# Antibody Fv design against Listeria immunity protein Imm6

Target, Imm6: MLTDFERISSNGQVALLLVLSEKISSRISDSKNFAIARKGLDDCWEWVEEKKIEADALYWYLENLDDTGILTVMQTEEDDGKLKAWICIADAVVFTIKEAYAFQDDKYLPATIEAVNIDTVEEFDTNFEDIYDLASANKEKIINYFLELQGDQRINKNDLLKNVNNIFG

Starting Fv, with heavy (HC) and light (LC) chains each numbered sequentially: VH: EVQLVESGGGLVQPGGSLRLSCSASGFTFYVSYIHWVRQVPGKGLVWISFTYGYLNIIAYADSVRGRFIISRDNAKNTLYLEMNNLRGEDTAVYYCARTLQSKADWGQGTLVTVSS VL: DIQLTQSPDSLAVSLGERATINCKSSQSFLDPRFGKDRLNWYQQRPGQPPRLLIHWTSTRASGVPDRFSGSGFGTDFTLTITSLQAEDVAIYYCQQNEFYFSTFGQGTKLEIK

In silico complex, binder last:
Amino acid sequence: MLTDFERISSNGQVALLLVLSEKISSRISDSKNFAIARKGLDDCWEWVEEKKIEADALYWYLENLDDTGILTVMQTEEDDGKLKAWICIADAVVFTIKEAYAFQDDKYLPATIEAVNIDTVEEFDTNFEDIYDLASANKEKIINYFLELQGDQRINKNDLLKNVNNIFG
Amino acid sequence: EVQLVESGGGLVQPGGSLRLSCSASGFTFYVSYIHWVRQVPGKGLVWISFTYGYLNIIAYADSVRGRFIISRDNAKNTLYLEMNNLRGEDTAVYYCARTLQSKADWGQGTLVTVSS
Amino acid sequence: DIQLTQSPDSLAVSLGERATINCKSSQSFLDPRFGKDRLNWYQQRPGQPPRLLIHWTSTRASGVPDRFSGSGFGTDFTLTITSLQAEDVAIYYCQQNEFYFSTFGQGTKLEIK
């Protein structure tokens, strides 16, 4: 569980989940429809960086009429470790989508997005810990890094990934 | 092959309780949409409840809210419906059903009879 | 809550002919993200569990013959069966399916004339 997560800025919260999702996304890179999930993560990064992608466009990566969405594909995943990676990525994407709807000041949320709360983050943390060995000291450093980000600070994917990798040493 | 097998039906007195089980195989149970649906013999289908394993979303029909409890045991791939304070109108065949994309899979049902 | 009302309650149709079953909802539940309603059609043959025919108003489920089609406008939905065959004798249900609730129509019994 990310105990200080609620103290991180909204942009920092999204970026943290996306950074951690990048650490485990290769576990499902050979899965069917991974390209859709990869594009979903890319557009979530673009959203947090630029705030220009519509929340409904991000939602398409979760479920769509082509049955290629993350929520559909993960229900067919038979490998437990890969399924946990799918769940982490789904959690990061639904969290980003919820922040995108809030940014747009939309009154109507899909039911799946209405269900997103701190338990979603705890689910992410639990599944992430099961498939990625993150030492307690490094976890504290990563959390403190995101706690120090200014709320109005522009997010840059490459800078965040570089800084988090430097924390690992 | 997807399989859903309901069990636990039987005769129960009004005001009594009964727990139904739905044993599932052939799909990723703990992130799936699974429903309970009932049918009075000779009559139509009535939705009761569902659970979505991802995000732990649960919903109930108004007619059973507060009396019925849906739950899952992911280790056993088993869905449960705990039925309390049973009434005559709860007499029906109870189905569990899984939906995924353009597919739906249903069990054969288990009969619950509520009678004095 | 959404109420679904089917019509007719029963119909008899000759082999090879067209059957039309209507379903009317008490309110709109159109999904603006996809421009479609989460409206399903099920077939239930005697002594069998239900079988999904149509989902998202007009999309046939896997393995369903193309003589089955669905359409919808506003709160009015239609299942059409062309070239009726003996195995199509069944009760047909429309269903609204959302995360936080679902409802079925009362059913329409289809018989061979």
């Amino acid at each position: 569980m990310l105990t200080d997560f609620e103290r991180i800025s909204s942009n920092g919260q999204v970026a943290l989940l996306l950074v951690l999702s990048e650490k485990i996304s290769s576990r499902i890179s050979d899965s069917k429809n991974f390209a859709i999930a990869r594009k979903g993560l890319d557009d979530c990064w673009e959203w947090v960086e630029e705030k220009k992608i519509e929340a409904d466009a991000l939602y398409w990566y979760l479920e769509n009429l082509d049955d290629t969405g993350i929520l559909t594909v993960m229900q067919t995943e038979e490998d437990d470790g890969k399924l946990k990676a799918w769940i982490c990525i789904a959690d990061a994407v639904v969290f980003t989508i919820k922040e995108a709807y809030a940014f747009q000041d939309d009154k109507y949320l899909p039911a799946t997005i209405e269900a997103v709360n701190i338990d979603t983050v705890e689910e992410f943390d639990t599944n992430f810990e099961d498939i990625y060995d993150l030492a307690s000291a490094n976890k504290e450093k990563i959390i403190n890094y995101f706690l120090e980000l200014q709320g109005d600070q522009r997010i840059n994917k490459n800078d965040l990934l570089k800084n988090v990798n430097n924390i690992f040493g | 092959e997807v399989q859903l097998v309901e069990s636990g039906g039987g005769l129960v007195q009004p005001g009594g309780s009964l727990r139904l089980s739905c044993s599932a195989s052939g799909f990723t149970f703990y992130v799936s949409y699974i429903h309970w649906v009932r049918q009075v013999p000779g009559k139509g289908l009535v939705w009761i409840s569902f659970t979505y394993g991802y995000l732990n979303i649960i919903a109930y029909a108004d007619s059973v809210r507060g009396r019925f409890i849906i739950s899952r045991d992911n280790a056993k791939n088993t869905l449960y419906l705990e039925m309390n304070n049973l009434r005559g109108e709860d007499t029906a065949v109870y189905y569990c059903a899984r939906t995924l994309q353009s597919k739906a899979d249903w069990g054969q049902g288990t009969l619950v009879t509520v009678s004095s | 809550d959404i109420q679904l009302t089917q019509s007719p309650d029963s119909l008899a149709v000759s082999l090879g002919e067209r059957a039309t079953i209507n379903c009317k909802s008490s309110q709109s539940f159109l999904d603006p993200r996809f421009g479609k309603d989460r409206l399903n059609w099920y077939q239930q043959r005697p002594g069998q569990p239900p079988r999904l025919l149509i989902h998202w108003t007009s999309t046939r489920a896997s393995g369903v013959p193309d003589r089955f089609s669905g359409s919808g406008f506003g709160t009015d939905f239609t299942l059409t069966i062309t070239s009726l065959q003996a195995e199509d004798v069944a009760i047909y249900y429309c269903q609204q399916n959302e995360f936080y609730f679902s409802t079925f129509g009362q059913g329409t019994k289809l018989e061979i004339k």

All structures came from modelling, and all binding effects were computed from those models rather than measured.

## CDR-H2 and the neighboring loops

The first design combined HC Y54I/Q101I and LC K36S/Y100S, and predicted binding fell sharply. HC Tyr54, in CDR-H2, had rested against the target's Leu71, Met74, Ala90, Asp91 and Glu123, hydrogen bonding to Asp91 and the nearby backbone. (Residues without a chain label belong to the target.) Isoleucine offers neither that ring nor its hydroxyl. The other replaced residues had touched Asp67, Leu65 and Ala111, but the variant could not be docked reliably, so the cause remained open.

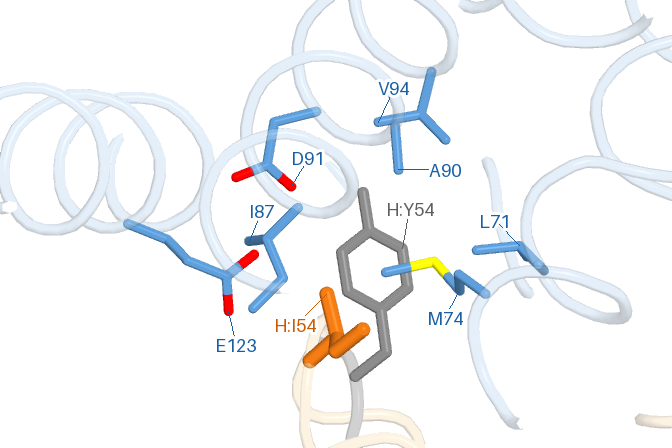
HC Y54I near Leu71, Met74 and Asp91, with the old side chain gray, the new one orange and target residues blue. Each close-up shows one of several predicted models, with close polar atoms joined by dashes; only those that persist from model to model count as bonds in the text.

With HC L100Q and LC P32R in place, the binder was predicted to outperform the baseline, and both mutations were kept. HC Gln100, in CDR-H3, lay against Gln75 as the leucine had. The clearer change was in CDR-L1, where proline had made no lasting contact: LC Arg32 formed salt bridges with Asp56 and Asp106 and leaned on Tyr108. A long, positive side chain suits that acidic pair and plausibly drove the gain.

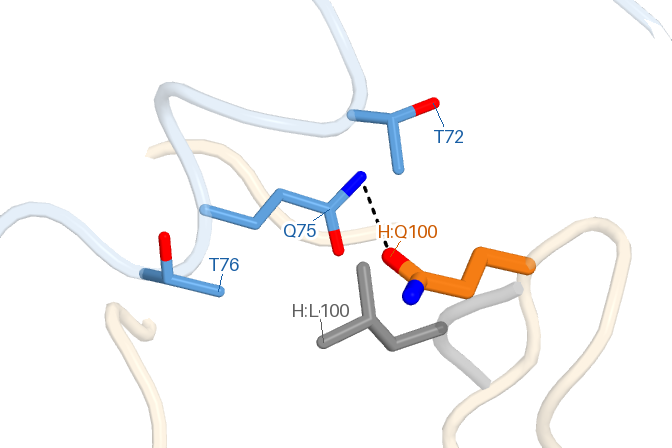
HC L100Q beside Thr72, Gln75 and Thr76.

The computed effect of HC Y52F/Y54R/L55I and LC D31A was strongly unfavorable. The binder shifted, with HC Arg54 leaving the Asp91 site for Gln75, Glu77 and Leu83. HC Phe52 and HC Ile55 settled against Leu71, while HC Thr28 lost its hold on Gln75 and Glu77. Arginine apparently could not stand in for the ring, despite the acids nearby.

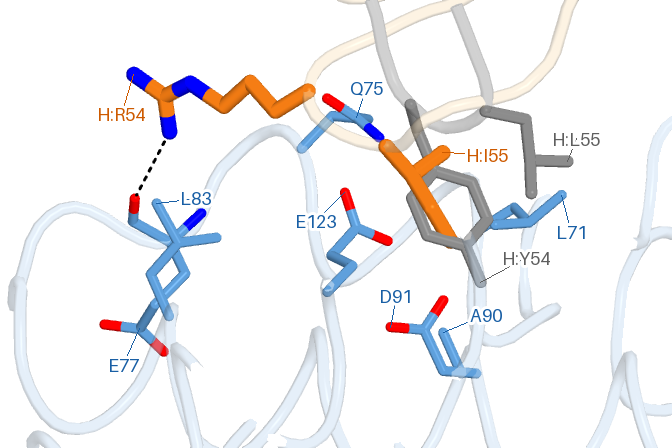
HC Y54R/L55I with Leu71, Gln75, Glu77 and Asp91.

HC I57N/Q100H was expected to weaken the complex. HC His100 added contact with Thr72 and a hydrogen bond to Gln75, but HC Asn57 only grazed Ala115, which the isoleucine had covered. The lost nonpolar contact may have outweighed the new bond.

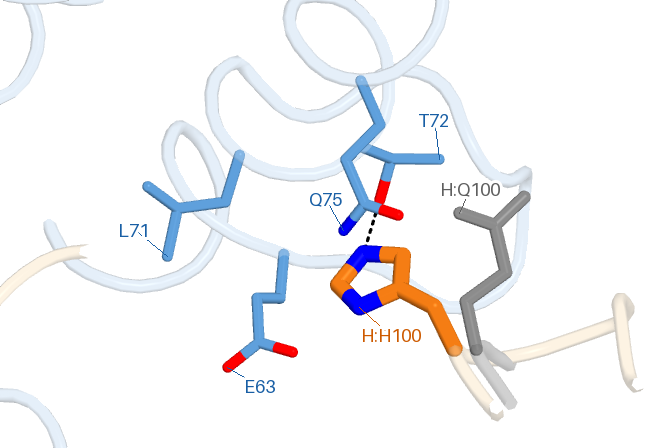
HC Q100H near Thr72 and Gln75.

HC Y54W/Q101T moved predicted binding neither up nor down appreciably, and was not adopted. HC Trp54 stayed in the tyrosine's site, reached Val94 and hydrogen bonded to Asp91 and Glu123. HC Thr101 traded Asp67 for Glu63 and Leu65, while LC Arg38 lost its salt bridge to Glu63. Gains and losses may have cancelled.

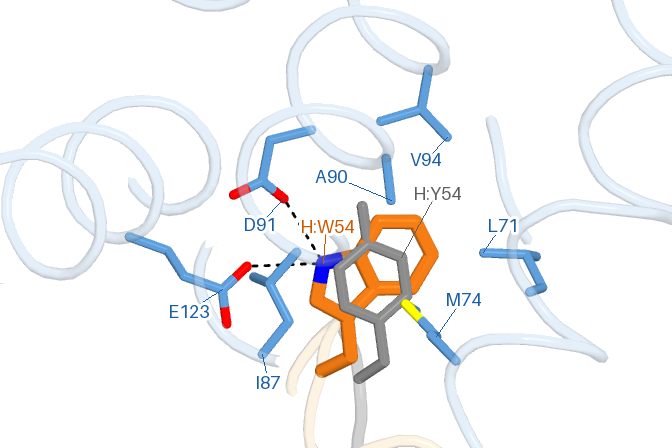
HC Y54W among Leu71, Asp91, Val94 and Glu123.

Carrying HC S32E/Y54R and LC R32K, the binder fell far short of the baseline in the prediction. No dependable binding mode emerged to explain why. The design had again removed the HC Tyr54 ring, while also altering the residue that bridged Asp56 and Asp106 and placing an acid near Gln75.

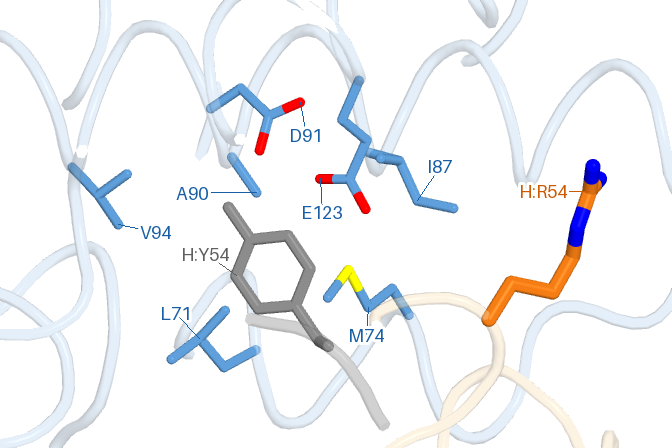
HC Y54R, overlaid on the earlier design's pose, near Leu71, Met74 and Asp91.

## The Gln75 region and CDR-L1

HC T28N/R98Y and LC R33P had a favorable predicted effect and became the baseline. In CDR-H1, HC Asn28 hydrogen bonded to the backbone of Met74, Gln75 and Glu77, where threonine had bonded only to the last two. HC Tyr98 bonded to Gln75, which arginine had scarcely reached. LC Pro33 gave up hydrogen bonds to Tyr59 and Tyr108 but still lay against both. The richer network around Gln75 was a likely contributor.

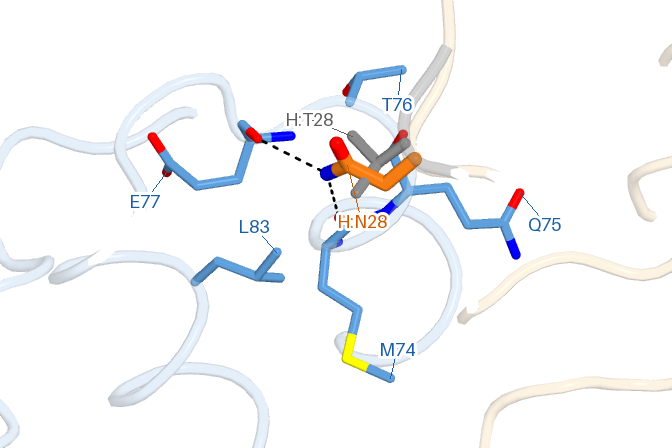
HC T28N alongside Met74, Gln75 and Glu77.

HC F27P/N28D/Y33H/Y54L was expected to weaken the complex greatly. The binder moved, and HC Leu54 retained only Met74 of the tyrosine's partners. HC Pro27 and HC Asp28 made no stable contact, and HC His33 lost the hydrogen bond to Glu63. Aspartate lacks the amide donor that asparagine can offer backbone carbonyls, so two anchors may have failed together.

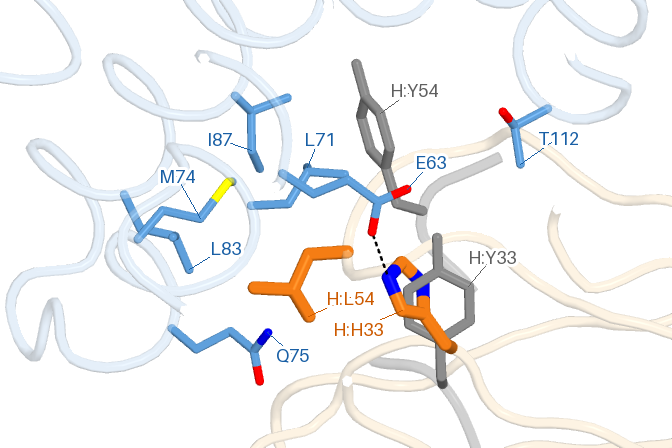
HC Y54L/Y33H with Glu63, Leu71 and Met74.

For HC S102L and LC P33W/F34E, predicted binding went down. HC Leu102 touched Asp67 without the serine's hydrogen bonds. LC Trp33 kept Tyr59 but lost Asp56 and Tyr108. LC Phe34 had spread across Tyr59, Glu63, Asn64 and Leu65, whereas glutamate merely brushed Leu65, probably a poor match for a patch that is partly nonpolar and already acidic.

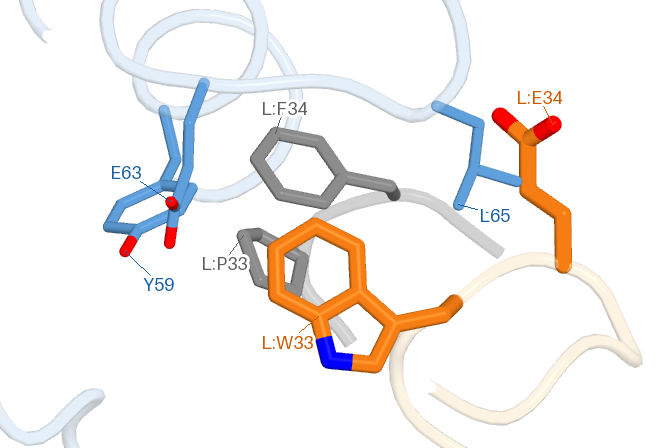
LC P33W/F34E near Tyr59, Glu63 and Leu65, with the old binder overlaid on the new pose.

With HC Q100L/Q101N and LC R32P, the modelled binder underperformed the baseline. HC Leu100 could not make the hydrogen bond that glutamine now formed with Gln75. HC Asn101 bonded to Asp67 and the Asn64 backbone but no longer to Glu63. LC Pro32 forfeited both salt bridges, consistent with the arginine having mattered earlier.

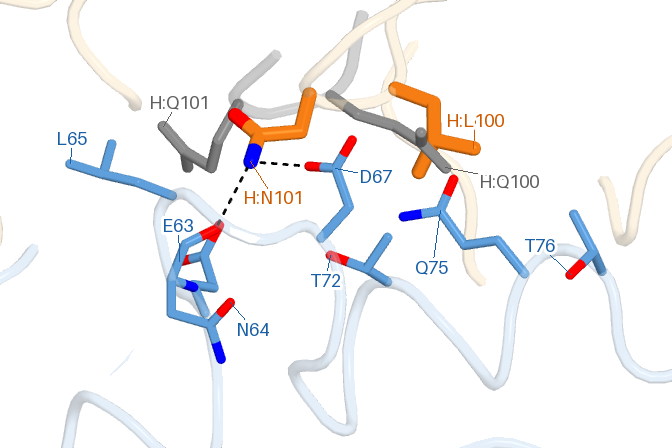
HC Q100L/Q101N with Glu63, Asn64, Asp67 and Gln75.

The predicted effect of HC N28T/Y98R/Q100I and LC R32P was very unfavorable. HC Arg98 and HC Ile100 made neither of their predecessors' hydrogen bonds to Gln75, and HC Thr28 bonded only to its backbone. LC Pro32 again left Asp56 and Asp106 without their arginine partner. Thinning both polar networks at once probably explained the size of the drop.

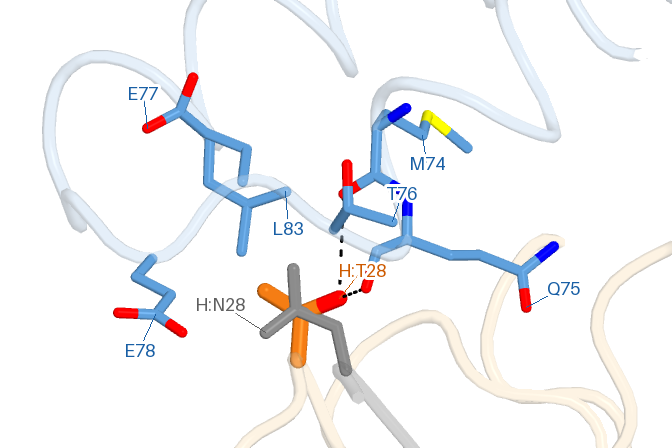
HC N28T beside Met74, Gln75, Glu77 and Leu83.

## The Ala111–Ala115 surface

HC Y30F/L55Y/Y98D and LC Y100W were expected to loosen the complex. HC Tyr55 gained Ala115 and a hydrogen bond to the Thr112 backbone. However, HC Phe30 lost Leu83, HC Asp98 did not reach Gln75, and LC Trp100, in CDR-L3, lost the bond to Glu114 and most contact with Ala111. HC Asn28 also shed backbone bonds, so the local gain seemed too small to compensate.

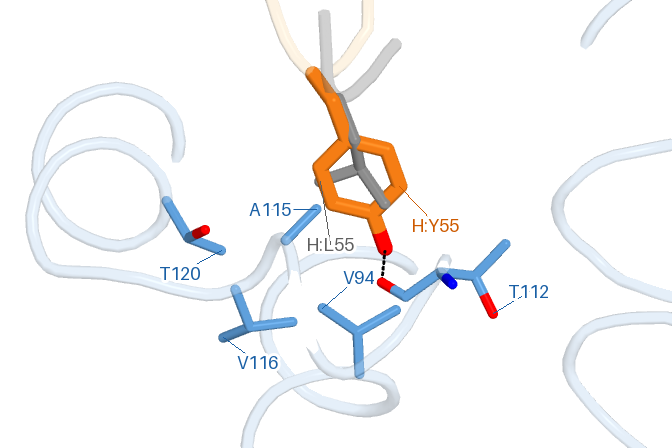
HC L55Y near Thr112 and Ala115.

HC S102G and LC Y100E left predicted binding about level, and the baseline stayed. HC Gly102 dropped the hydrogen bonds to Asp67, while LC Glu100 kept Ala111 but put a negative charge near Glu114. The contacts did not readily explain this tolerance, although HC Gln101 gained contact with Asp67.

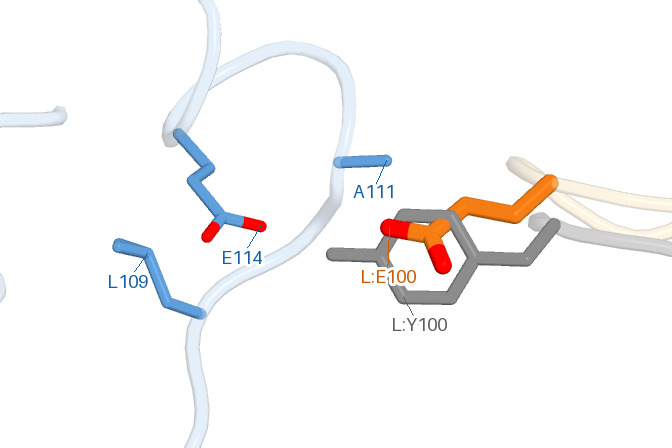
LC Y100E beside Ala111 and Glu114.

## The heavy-chain face and its light-chain partners

With HC Y30M/Y54A/K103D in place, the binder was predicted to trail the baseline badly. HC Ala54 touched only Ile87, HC Met30 lost Leu83 and Ile87, and HC Asp103 made no lasting contact. The binder slid, bringing HC Tyr52 and HC Leu55 onto Leu71 and pulling HC Asn28 off Gln75. As with arginine and leucine at HC position 54, losing the ring coincided with displacement, suggesting that it fixed the orientation.

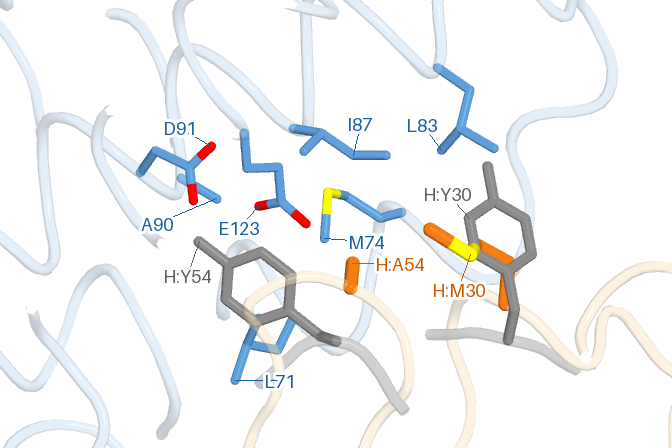
HC Y54A/Y30M with Leu71, Leu83, Ile87 and Asp91.

HC N28E/S32T and LC R32F were computed to be highly unfavorable. HC Glu28 exchanged its backbone hydrogen bonds for contact with Leu83. HC Thr32 still met Gln75, but HC Tyr98 and HC Gln100 stopped bonding to it. LC Phe32 lay on Pro110, unable to replace the salt bridges. Both polar anchors had again been eroded, the likely reason for the decline.

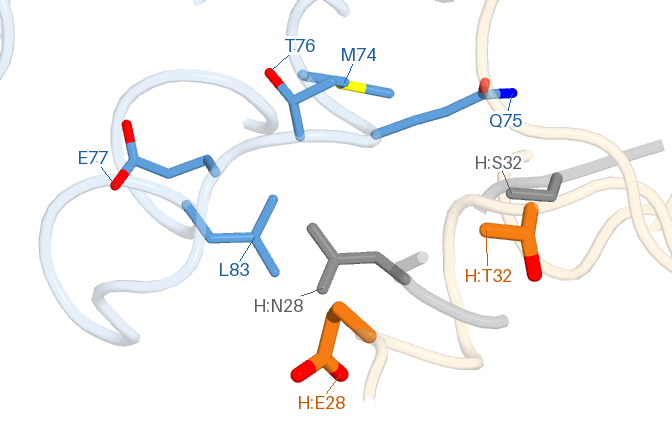
HC N28E/S32T near Gln75, Glu77 and Leu83.

HC F29L/Y54W and LC P33L/F99W were expected to strengthen the complex, and all four were carried forward. HC Trp54 again reached Val94 and bonded to Asp91 and Glu123. LC Leu33 added Pro110, and LC Trp99 extended from Pro110 to Tyr59 and Ala111. HC Leu29, like the phenylalanine, stayed off the target, and HC Asn28 lost two backbone bonds. Because Y54W had earlier appeared in a neutral design, the broader light-chain packing may have supplied much of the gain.

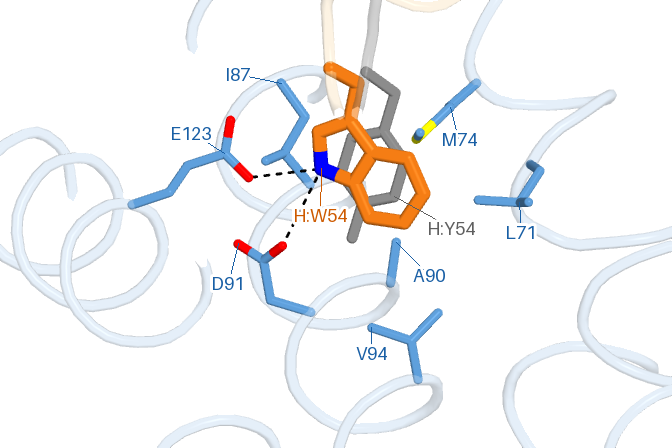
HC Y54W with Leu71, Ala90, Asp91, Val94 and Glu123.

For HC V31T/S32T/Y33F/Y98W, the predicted direction was downward. HC Thr31 bonded to the Met74 backbone but lost Gln75, which HC Thr32 still touched. HC Phe33 lost the hydrogen bond to Glu63, and HC Trp98 the one to Gln75. Both tyrosines had probably been useful for their hydroxyls, which aromatic bulk did not replace.

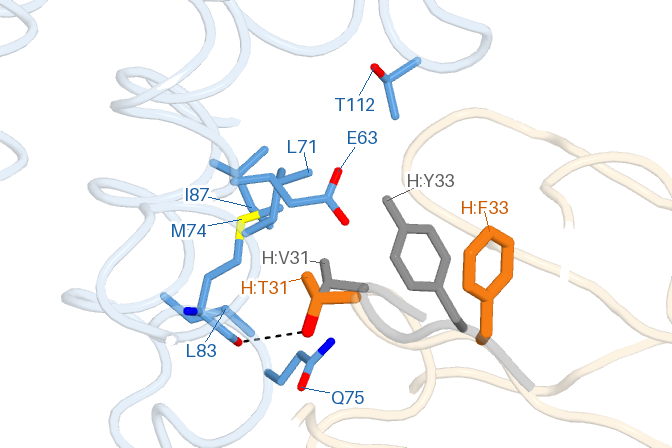
HC V31T/Y33F near Glu63, Met74, Gln75 and Ile87.

## What Imm6 favors

The best design carried HC T28N/F29L/Y54W/R98Y/L100Q and LC P32R/R33L/F99W. It had a confidently modelled interface and far better predicted binding than the starting Fv.

Its sequence: VH: EVQLVESGGGLVQPGGSLRLSCSASGFNLYVSYIHWVRQVPGKGLVWISFTYGWLNIIAYADSVRGRFIISRDNAKNTLYLEMNNLRGEDTAVYYCAYTQQSKADWGQGTLVTVSS VL: DIQLTQSPDSLAVSLGERATINCKSSQSFLDRLFGKDRLNWYQQRPGQPPRLLIHWTSTRASGVPDRFSGSGFGTDFTLTITSLQAEDVAIYYCQQNEWYFSTFGQGTKLEIK

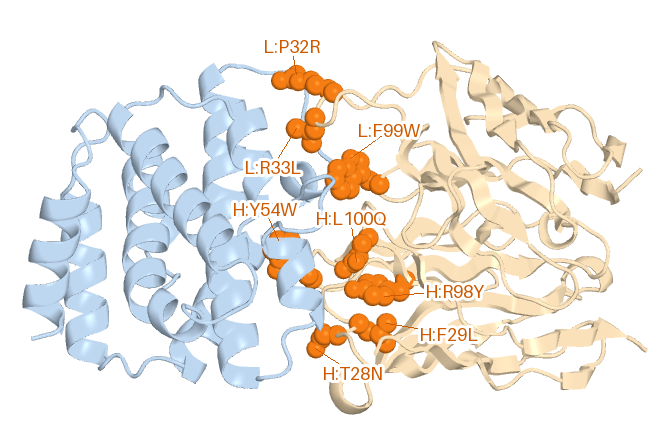
The whole complex, with Imm6 pale blue, the binder pale orange and side chains that differ from the start as orange spheres.

Mutations were always tested in groups, so preferences at individual positions were inferred. The predictions favored a large aromatic with a hydrogen-bond donor, tryptophan or tyrosine, at HC position 54, covering Leu71 and Ala90 and bonding to Asp91. They also favored LC Arg32 between Asp56 and Asp106, and neutral polar side chains around Gln75: HC Asn28, HC Tyr98 and HC Gln100. HC Tyr33 and HC Gln101 supplied hydrogen bonds to Glu63.

Around these anchors, the models preferred nonpolar cover: LC Leu33 and LC Trp99 over Tyr59 and Pro110, LC Phe34 on Leu65, and HC Ile57 on Ala115. The changes to avoid, on these predictions, were non-aromatic residues at HC position 54, replacement of LC Arg32, acids at HC positions 28 and 98 or LC position 34, and removal of several Gln75 hydrogen bonds at once.